Q: How can a binder grip a surface that mixes acidic and basic side chains with a tryptophan and its nonpolar neighbours? That is the problem at this site on putative 2'-deoxynucleoside 5'-phosphate N-hydrolase 1.

The target: MKIYFCGSIRGGRQDADLYMRIINQLKAYGEVLTEHVGYISLEETEKIPDKTIHDRDVEWLEKSDVVVAEVTQPSLGVGYEIGRAVAMNKRILCLYRPTTGKSLSAMIRGAQNGSNIEVKNYEEADVPEILKTFFGS

The starting nanobody, numbered sequentially: QVQLQESGGGLVQAGGSLRLSCAVSGIELSDFLVYWYRQAPGKQRELVAIIFLSGRPNYADSAKGRFTISRDNTKNTVYLQMDNLKPEDTAVYYCNAEEFAGSYWGQGTQVTVSS

Computed backbone of the complex, before any changes:
């Protein structure tokens, strides 16, 4: 099983560490794409044209079986990837940490359809059970 | 064990040509995106070309019209044909092969273009 993970690069170190812990748990369920969404420093250390980044990431998204997106921090890139994944009819799990002063975009929360896209409010301690239920169904 | 070995570098005069090879062992190349990067002394490493799983290429602006990336899955090898070489193309050239869940780097091959 190929798992495409999306997460905002703008959430700082706390979110980067959280994403790595989620990614490590996802590896129990399949191969996880981590090279393009993990740590900010990879993108900052190389000169890669925007067209190449886009086309590469879309190619891996098309090859994926499922999408898991951490959607707490607003990100145009994550939103774009989710939109493309919806159009591809991918199975999608969106993970949102409720926080004061921020709300999840209606474009993401409203995309839930009781079928192939789910949005879960979570805390980190919930992740093992959320993943077990998602991949067990 | 996945291993990448670049070859075909060397010294060439401006206006000349070189063909770089990246031979891959340990797995099927058809499952990989393959990049050519280059790094000149004191400069940031930069993308030169990529070949996608479909066989479609992309090029950096500095390479367009002069360089051609290609793949031979039967030889498990990716090539970079470099034509009309300029002194600015002098660098160590690296191949990078990316599968869904990981990536691998070669050791690099030196290209030196004399004026």
């Amino acid at each position: 099983m190929k798992i495409y993970f999306c997460g905002s690069i703008r959430g700082g170190r706390q979110d980067a560490d959280l994403y790595m812990r989620i990614i490590n748990q996802l590896k129990a369920y399949g191969e996880v794409l981590t090279e393009h969404v993990g740590y900010i420093s990879l993108e900052e250390t190389e000169k890669i044209p925007d067209k190449t980044i886009h086309d590469r990431d879309v190619e891996w998204l098309e090859k994926s079986d499922v999408v898991v997106a951490e959607v707490t921090q607003p990100s145009l890139g994550v939103g774009y990837e989710i939109g493309r994944a919806v159009a591809m009819n991918k199975r999608i799990l969106c993970l949102y940490r409720p926080t004061t002063g921020k709300s999840l975009s209606a474009m993401i929360r409203g995309a839930q359809n009781g079928s192939n896209i789910e949005v879960k409010n979570y805390e980190e301690a919930d992740v093992p059970e959320i993943l077990k239920t998602f991949f067990g169904s | 064990q996945v291993q990448l070995q670049e070859s075909g570098g060397g010294l060439v005069q401006a206006g000349g040509s070189l063909r770089l090879s990246c031979a891959v062992s340990g797995i099927e190349l058809s499952d990989f995106l393959v990049y050519w990067y280059r790094q000149a002394p004191g400069k940031q490493r930069e993308l030169v070309a990529i070949i996608f799983l479909s066989g479609r290429p992309n090029y950096a602006d500095s390479a367009k019209g002069r360089f051609t990336i290609s793949r031979d899955n039967t030889k498990n090898t990716v090539y970079l044909q470099m034509d009309n070489l300029k002194p600015e193309d002098t660098a160590v050239y690296y191949c990078n092969a990316e599968e869904f869940a990981g990536s691998y780097w070669g050791q690099g091959t030196q290209v030196t273009v004399s004026s």

A: It has to cover nonpolar surface while giving the charges suitable partners. All structures and outcomes here are model-based predictions, untested by experiment. Each trial alters the parent, meaning the best design so far.

Q: The first trial is L33→H/V34→L/E99→G/A101→S. Binder L33 rests on target R56 and W60, V34 has no steady contact, E99 lies near target E31, and A101 grazes target E31 and V32. Which way does binding move?

A: Upward: predicted binding improves, and this becomes the parent. H33 keeps the packing and hydrogen-bonds to target W60 and the R56 backbone. S101 hydrogen-bonds to target E31, G99 grazes target W60, and L34 makes no steady contact. Added hydrogen bonds and less charge repulsion may explain the gain, but no substitution is isolated.

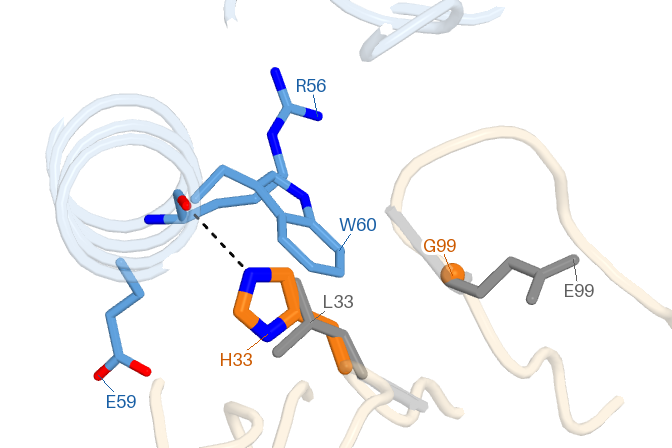
L33→H and E99→G near target R56, E59 and W60, with old side chains gray, new ones orange and target residues blue. These views use one predicted model apiece and draw its polar contacts as dashes; the discussion ignores those that don't recur across predictions.

Q: Binder P57, in CDR2, has no lasting target contact. Does P57→L tighten or loosen the complex?

A: It tightens the modelled complex and is carried forward. L57 makes no lasting contact either, and the mixed gains and losses elsewhere do not clearly explain the result.

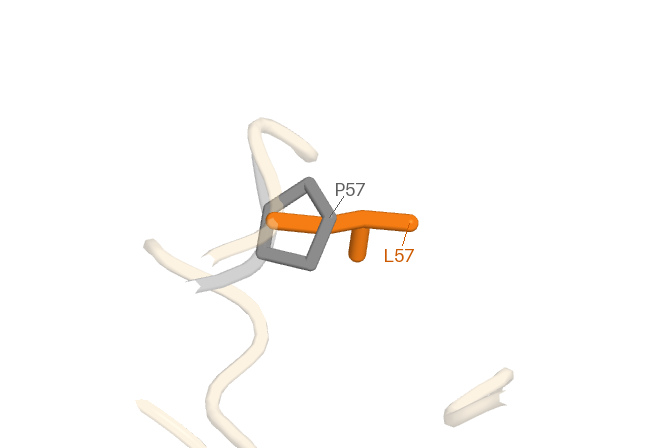
P57→L, with no target residue close enough to draw.

Q: Consider D31→M/F52→L/F100→L/S101→Y. Binder D31 grazes target W60, F52 lies against target T52, D55, R56 and E59, and S101 hydrogen-bonds to target E31. F100, in CDR3, nestles among target K2, I3, E31, V32, L33 and W60. Does this hurt or help?

A: It hurts predicted binding greatly, so the parent stays. No reliable bound arrangement emerges. Losing aromatic packing is a plausible cause, though the substitutions cannot be separated.

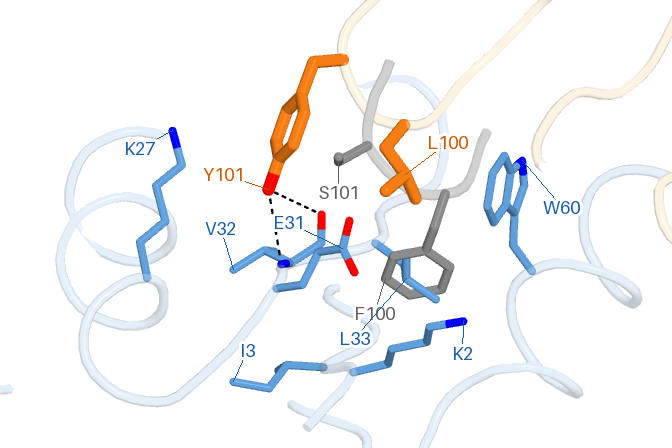
F100→L and S101→Y beside target K2, I3, E31, V32, L33 and W60.

Q: How would you characterise F100→K alone, at that same patch between the target's strands and W60?

A: Severely impaired binding is predicted, with no dependable placement of the nanobody. A flexible, charged lysine probably cannot replace a ring against this largely nonpolar patch.

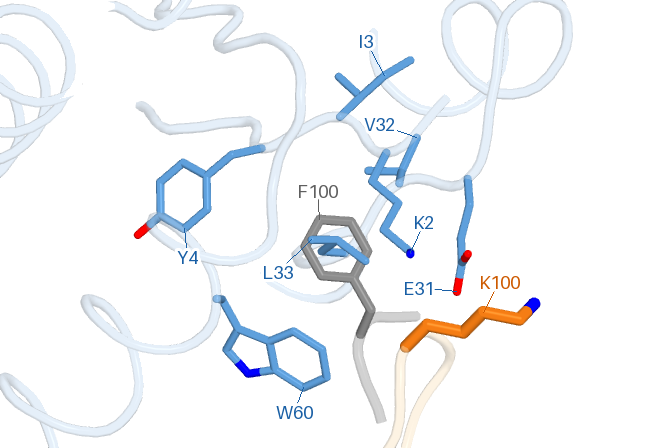
F100→K among target K2, I3, Y4, E31, V32, L33 and W60.

Q: In Y35→Q/F52→K/N58→P/F100→Y, both phenylalanines change along with binder Y35, which brushes target R56, and N58, which hydrogen-bonds to target T52. Where does binding go?

A: Sharply downward in the prediction, leaving no trustworthy contacts to read. Tyrosine's hydroxyl may suit the nonpolar patch poorly, but lysine or proline in CDR2 could also be responsible.

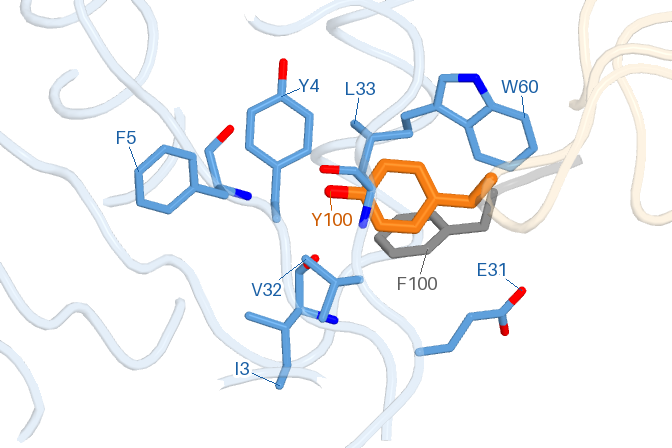
F100→Y, overlaid on the parent's pose, near target I3, Y4, V32, L33 and W60.

Q: What does F52→Y/N58→D do to the complex? Both old residues touch target T52, and F52 also covers D55, R56 and E59 on that target helix.

A: It tightens the computed complex, giving a new parent. Y52 stays against target D55, R56 and E59, while D58 forms a salt bridge with target K51. That bridge may outweigh having target D55's like charge nearby, although the tyrosine could contribute too.

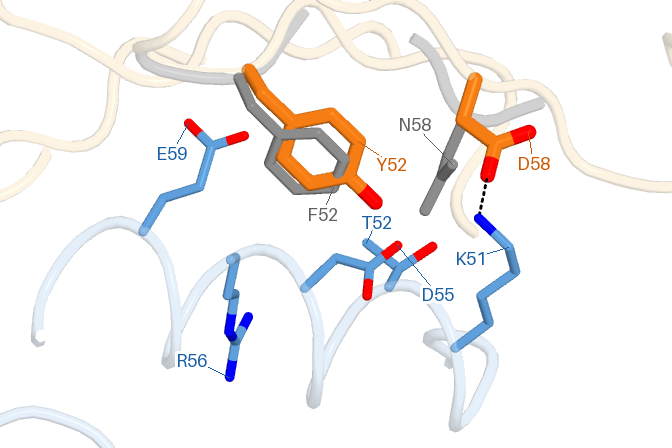
F52→Y and N58→D beside target K51, T52, D55, R56 and E59.

Q: Take H33→F/Y52→F/R56→K/E98→L. Binder H33 hydrogen-bonds to target R56 and W60, Y52 lies on the helix, binder R56 pairs with target D55, and E98 sits near target E35. Help or harm?

A: Harm, according to the model. F33 and F52 lie on the helix, K56 keeps the salt bridge, and L98 meets target W60. However, the histidine's hydrogen bonds vanish, as does binder D58's bridge to target K51. Nonpolar contact apparently fails to repay those losses.

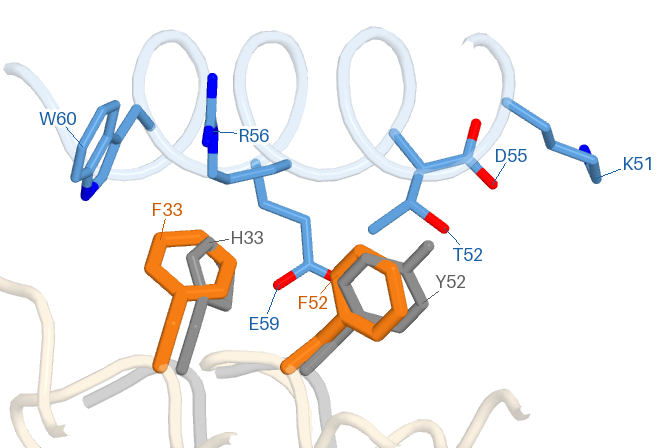
Y52→F and H33→F near target T52, D55, R56, E59 and W60.

Q: Binder I50 touches target T52, beside Y52's stretch of helix. What is the outcome of I50→F/Y52→Q?

A: Greatly impaired predicted binding. F50 still touches target T52, but Q52 only skims target D55 and E59, and binder R56 loses its salt bridge. The missing ring at 52, extra bulk at 50, or both may unsettle CDR2.

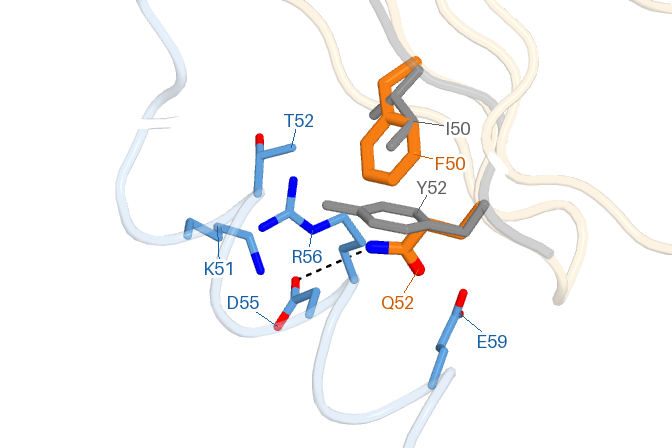
Y52→Q and I50→F beside target K51, T52, D55, R56 and E59.

Q: Binder G99 just reaches target W60. In which direction does G99→A shift binding?

A: There is no clear predicted shift, and the parent keeps glycine. Alanine also only grazes W60, so its methyl seems tolerated without adding useful contact.

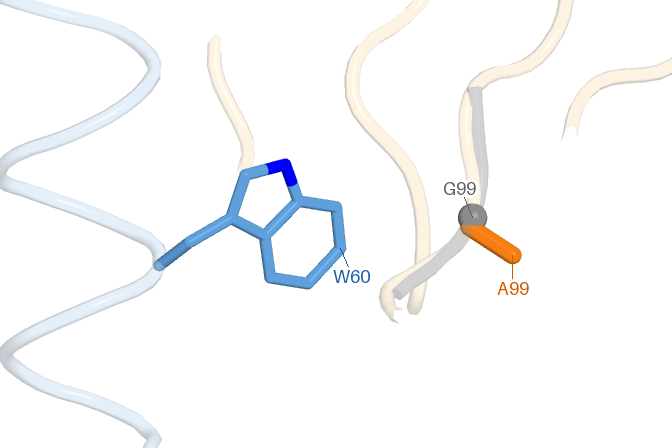
G99→A beside target W60.

Q: Is the complex tighter or looser with D31→I/Y52→K/L53→F/F100→W? Binder D31, L53 and F100 all reach target W60. L53 also touches target K63, and its backbone hydrogen-bonds to target E59, next to Y52.

A: Far looser in the model, with no credible docked position. Tryptophan may be too large for F100's place, or lysine may fit the helix poorly, but neither is tested alone.

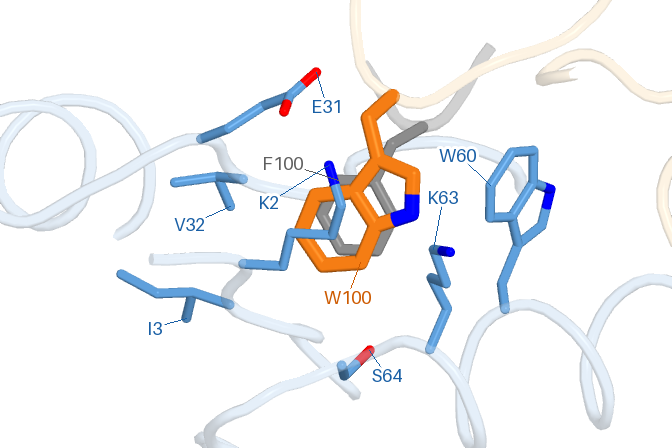
F100→W, overlaid on the parent's pose, near target K2, I3, E31, V32, W60 and K63.

Q: Does Y52→I/L53→R/E98→Y/F100→Y hurt or help? It replaces the helix contacts Y52 and L53, the acid near target E35, and the ring on the strands.

A: It is predicted to hurt badly. The bound geometry is too uncertain for contacts to explain why, though tyrosine at 100 again accompanies a large loss.

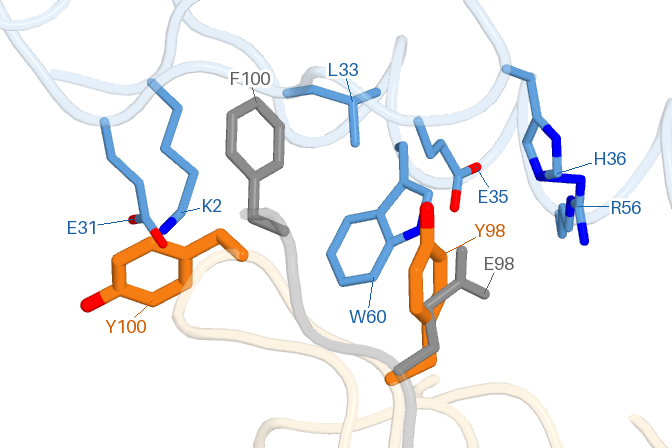
F100→Y and E98→Y, overlaid on the parent's pose, near target E31, L33, E35, H36 and W60.

Q: How does H33→P/Y52→F/G99→S/F100→P fare? Binder H33, G99 and F100 all border target W60, with Y52 further along the helix.

A: Computed binding is heavily impaired, and no convincing complex forms. Proline supplies neither histidine's hydrogen bonds nor phenylalanine's broad face, and it may distort both loops.

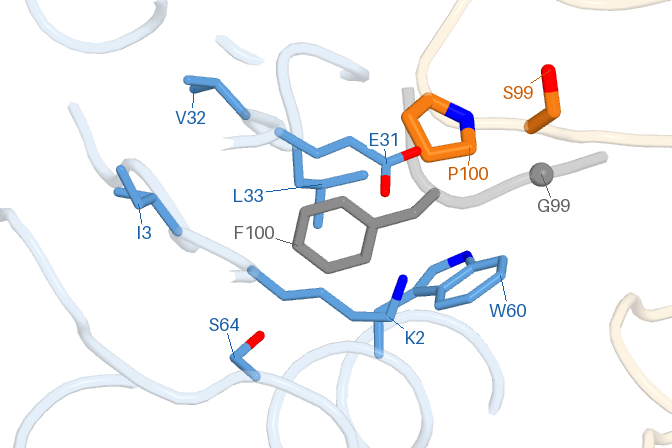
F100→P and G99→S, overlaid on the parent's pose, near target K2, I3, E31, V32, L33 and W60.

Q: Which way does Y52→F/R56→K/E98→L/F100→P take binding? Binder Y52 and R56 meet target D55, E98 is near target E35, and F100 spans the strand patch.

A: Steeply downward in the prediction. F52, K56 and L98 all contact the helix. P100 gains a backbone hydrogen bond to target E35 but keeps only target L33 from the ring's patch. The other three substitutions cost less when combined with H33→F, which points to the loss of F100 without isolating it.

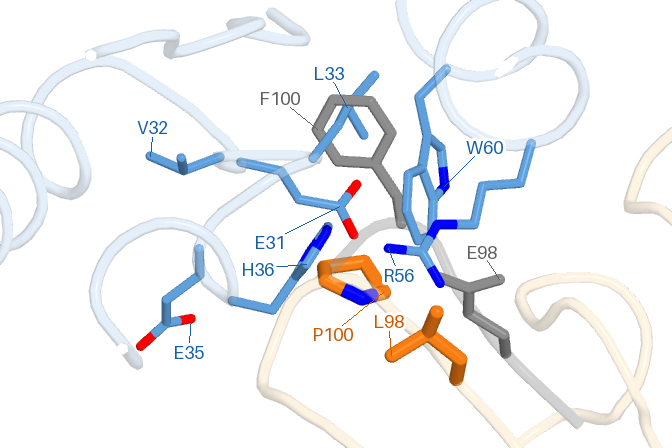
F100→P and E98→L near target E31, V32, L33, E35, R56 and W60.

Q: Does Y52→I/E98→V/G99→L/F100→Y tighten or loosen things? It changes the ring on the helix and the CDR3 stretch facing target E35, W60 and the strands.

A: It loosens the modelled complex drastically, with no reliable placement. Replacing either ring could be responsible, as could crowding within CDR3.

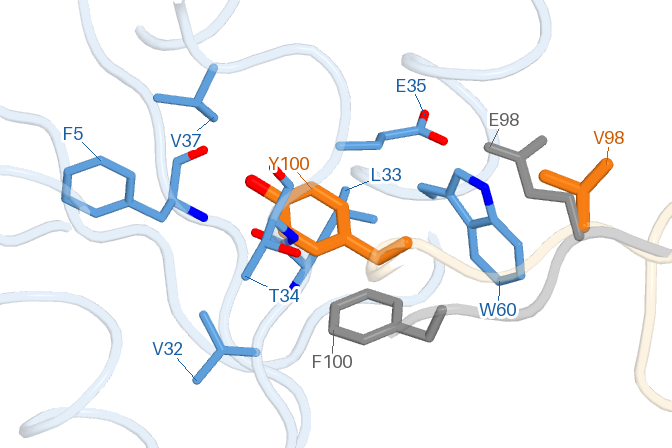
F100→Y and E98→V, overlaid on the parent's pose, near target V32, L33, T34, E35 and W60.

Q: And does I50→L/Y52→L help or hurt, given that I50 rests on target T52, and Y52 on target D55, R56 and E59?

A: It hurts predicted binding. The leucines keep those partners, but binder framework residues Y37 and Q44 lose packing against the target loop around E46. Altered side-chain shape may shift how the nanobody sits.

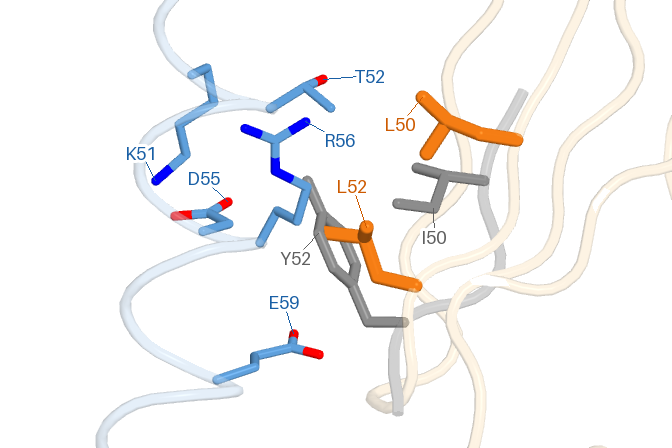
Y52→L and I50→L beside target K51, T52, D55, R56 and E59.

Q: Which design is best overall?

A: The one carrying L33→H/V34→L/F52→Y/P57→L/N58→D/E99→G/A101→S. It is predicted to bind far better than the start, with moderate confidence in its interface.

Its sequence: QVQLQESGGGLVQAGGSLRLSCAVSGIELSDFHLYWYRQAPGKQRELVAIIYLSGRLDYADSAKGRFTISRDNTKNTVYLQMDNLKPEDTAVYYCNAEGFSGSYWGQGTQVTVSS

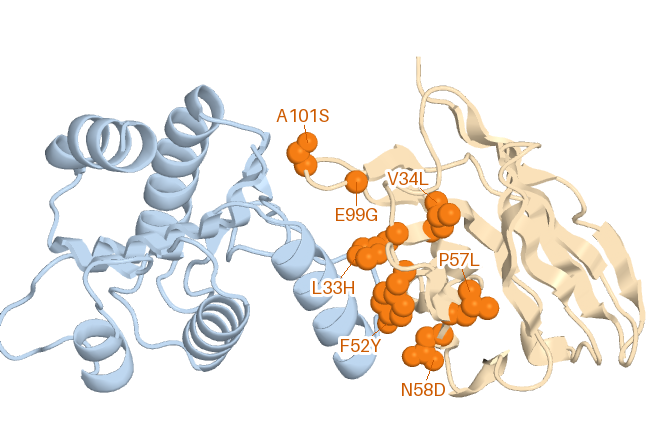
The final complex, with the target pale blue, the binder pale orange and side chains that differ from the start as orange spheres.

Q: What does this target want from a binder?

A: The predictions favor phenylalanine at binder position 100, against the target's strands and W60. Along the target helix they favor a hydrogen-bonding histidine at 33 and an aromatic ring at 52, flanked by binder I50 and L53. Binder R56 and D58 complement target D55 and K51, while a small, uncharged residue at 99 and serine at 101 suit the area near target E31. Leucine at 57 helps for unclear reasons, and the framework rests against the target loop around E46 and K47.

They argue most directly against lysine at 100. Other replacements there, nonaromatic residues at 52 and removal of H33 also look best avoided, although that evidence comes from combined substitutions.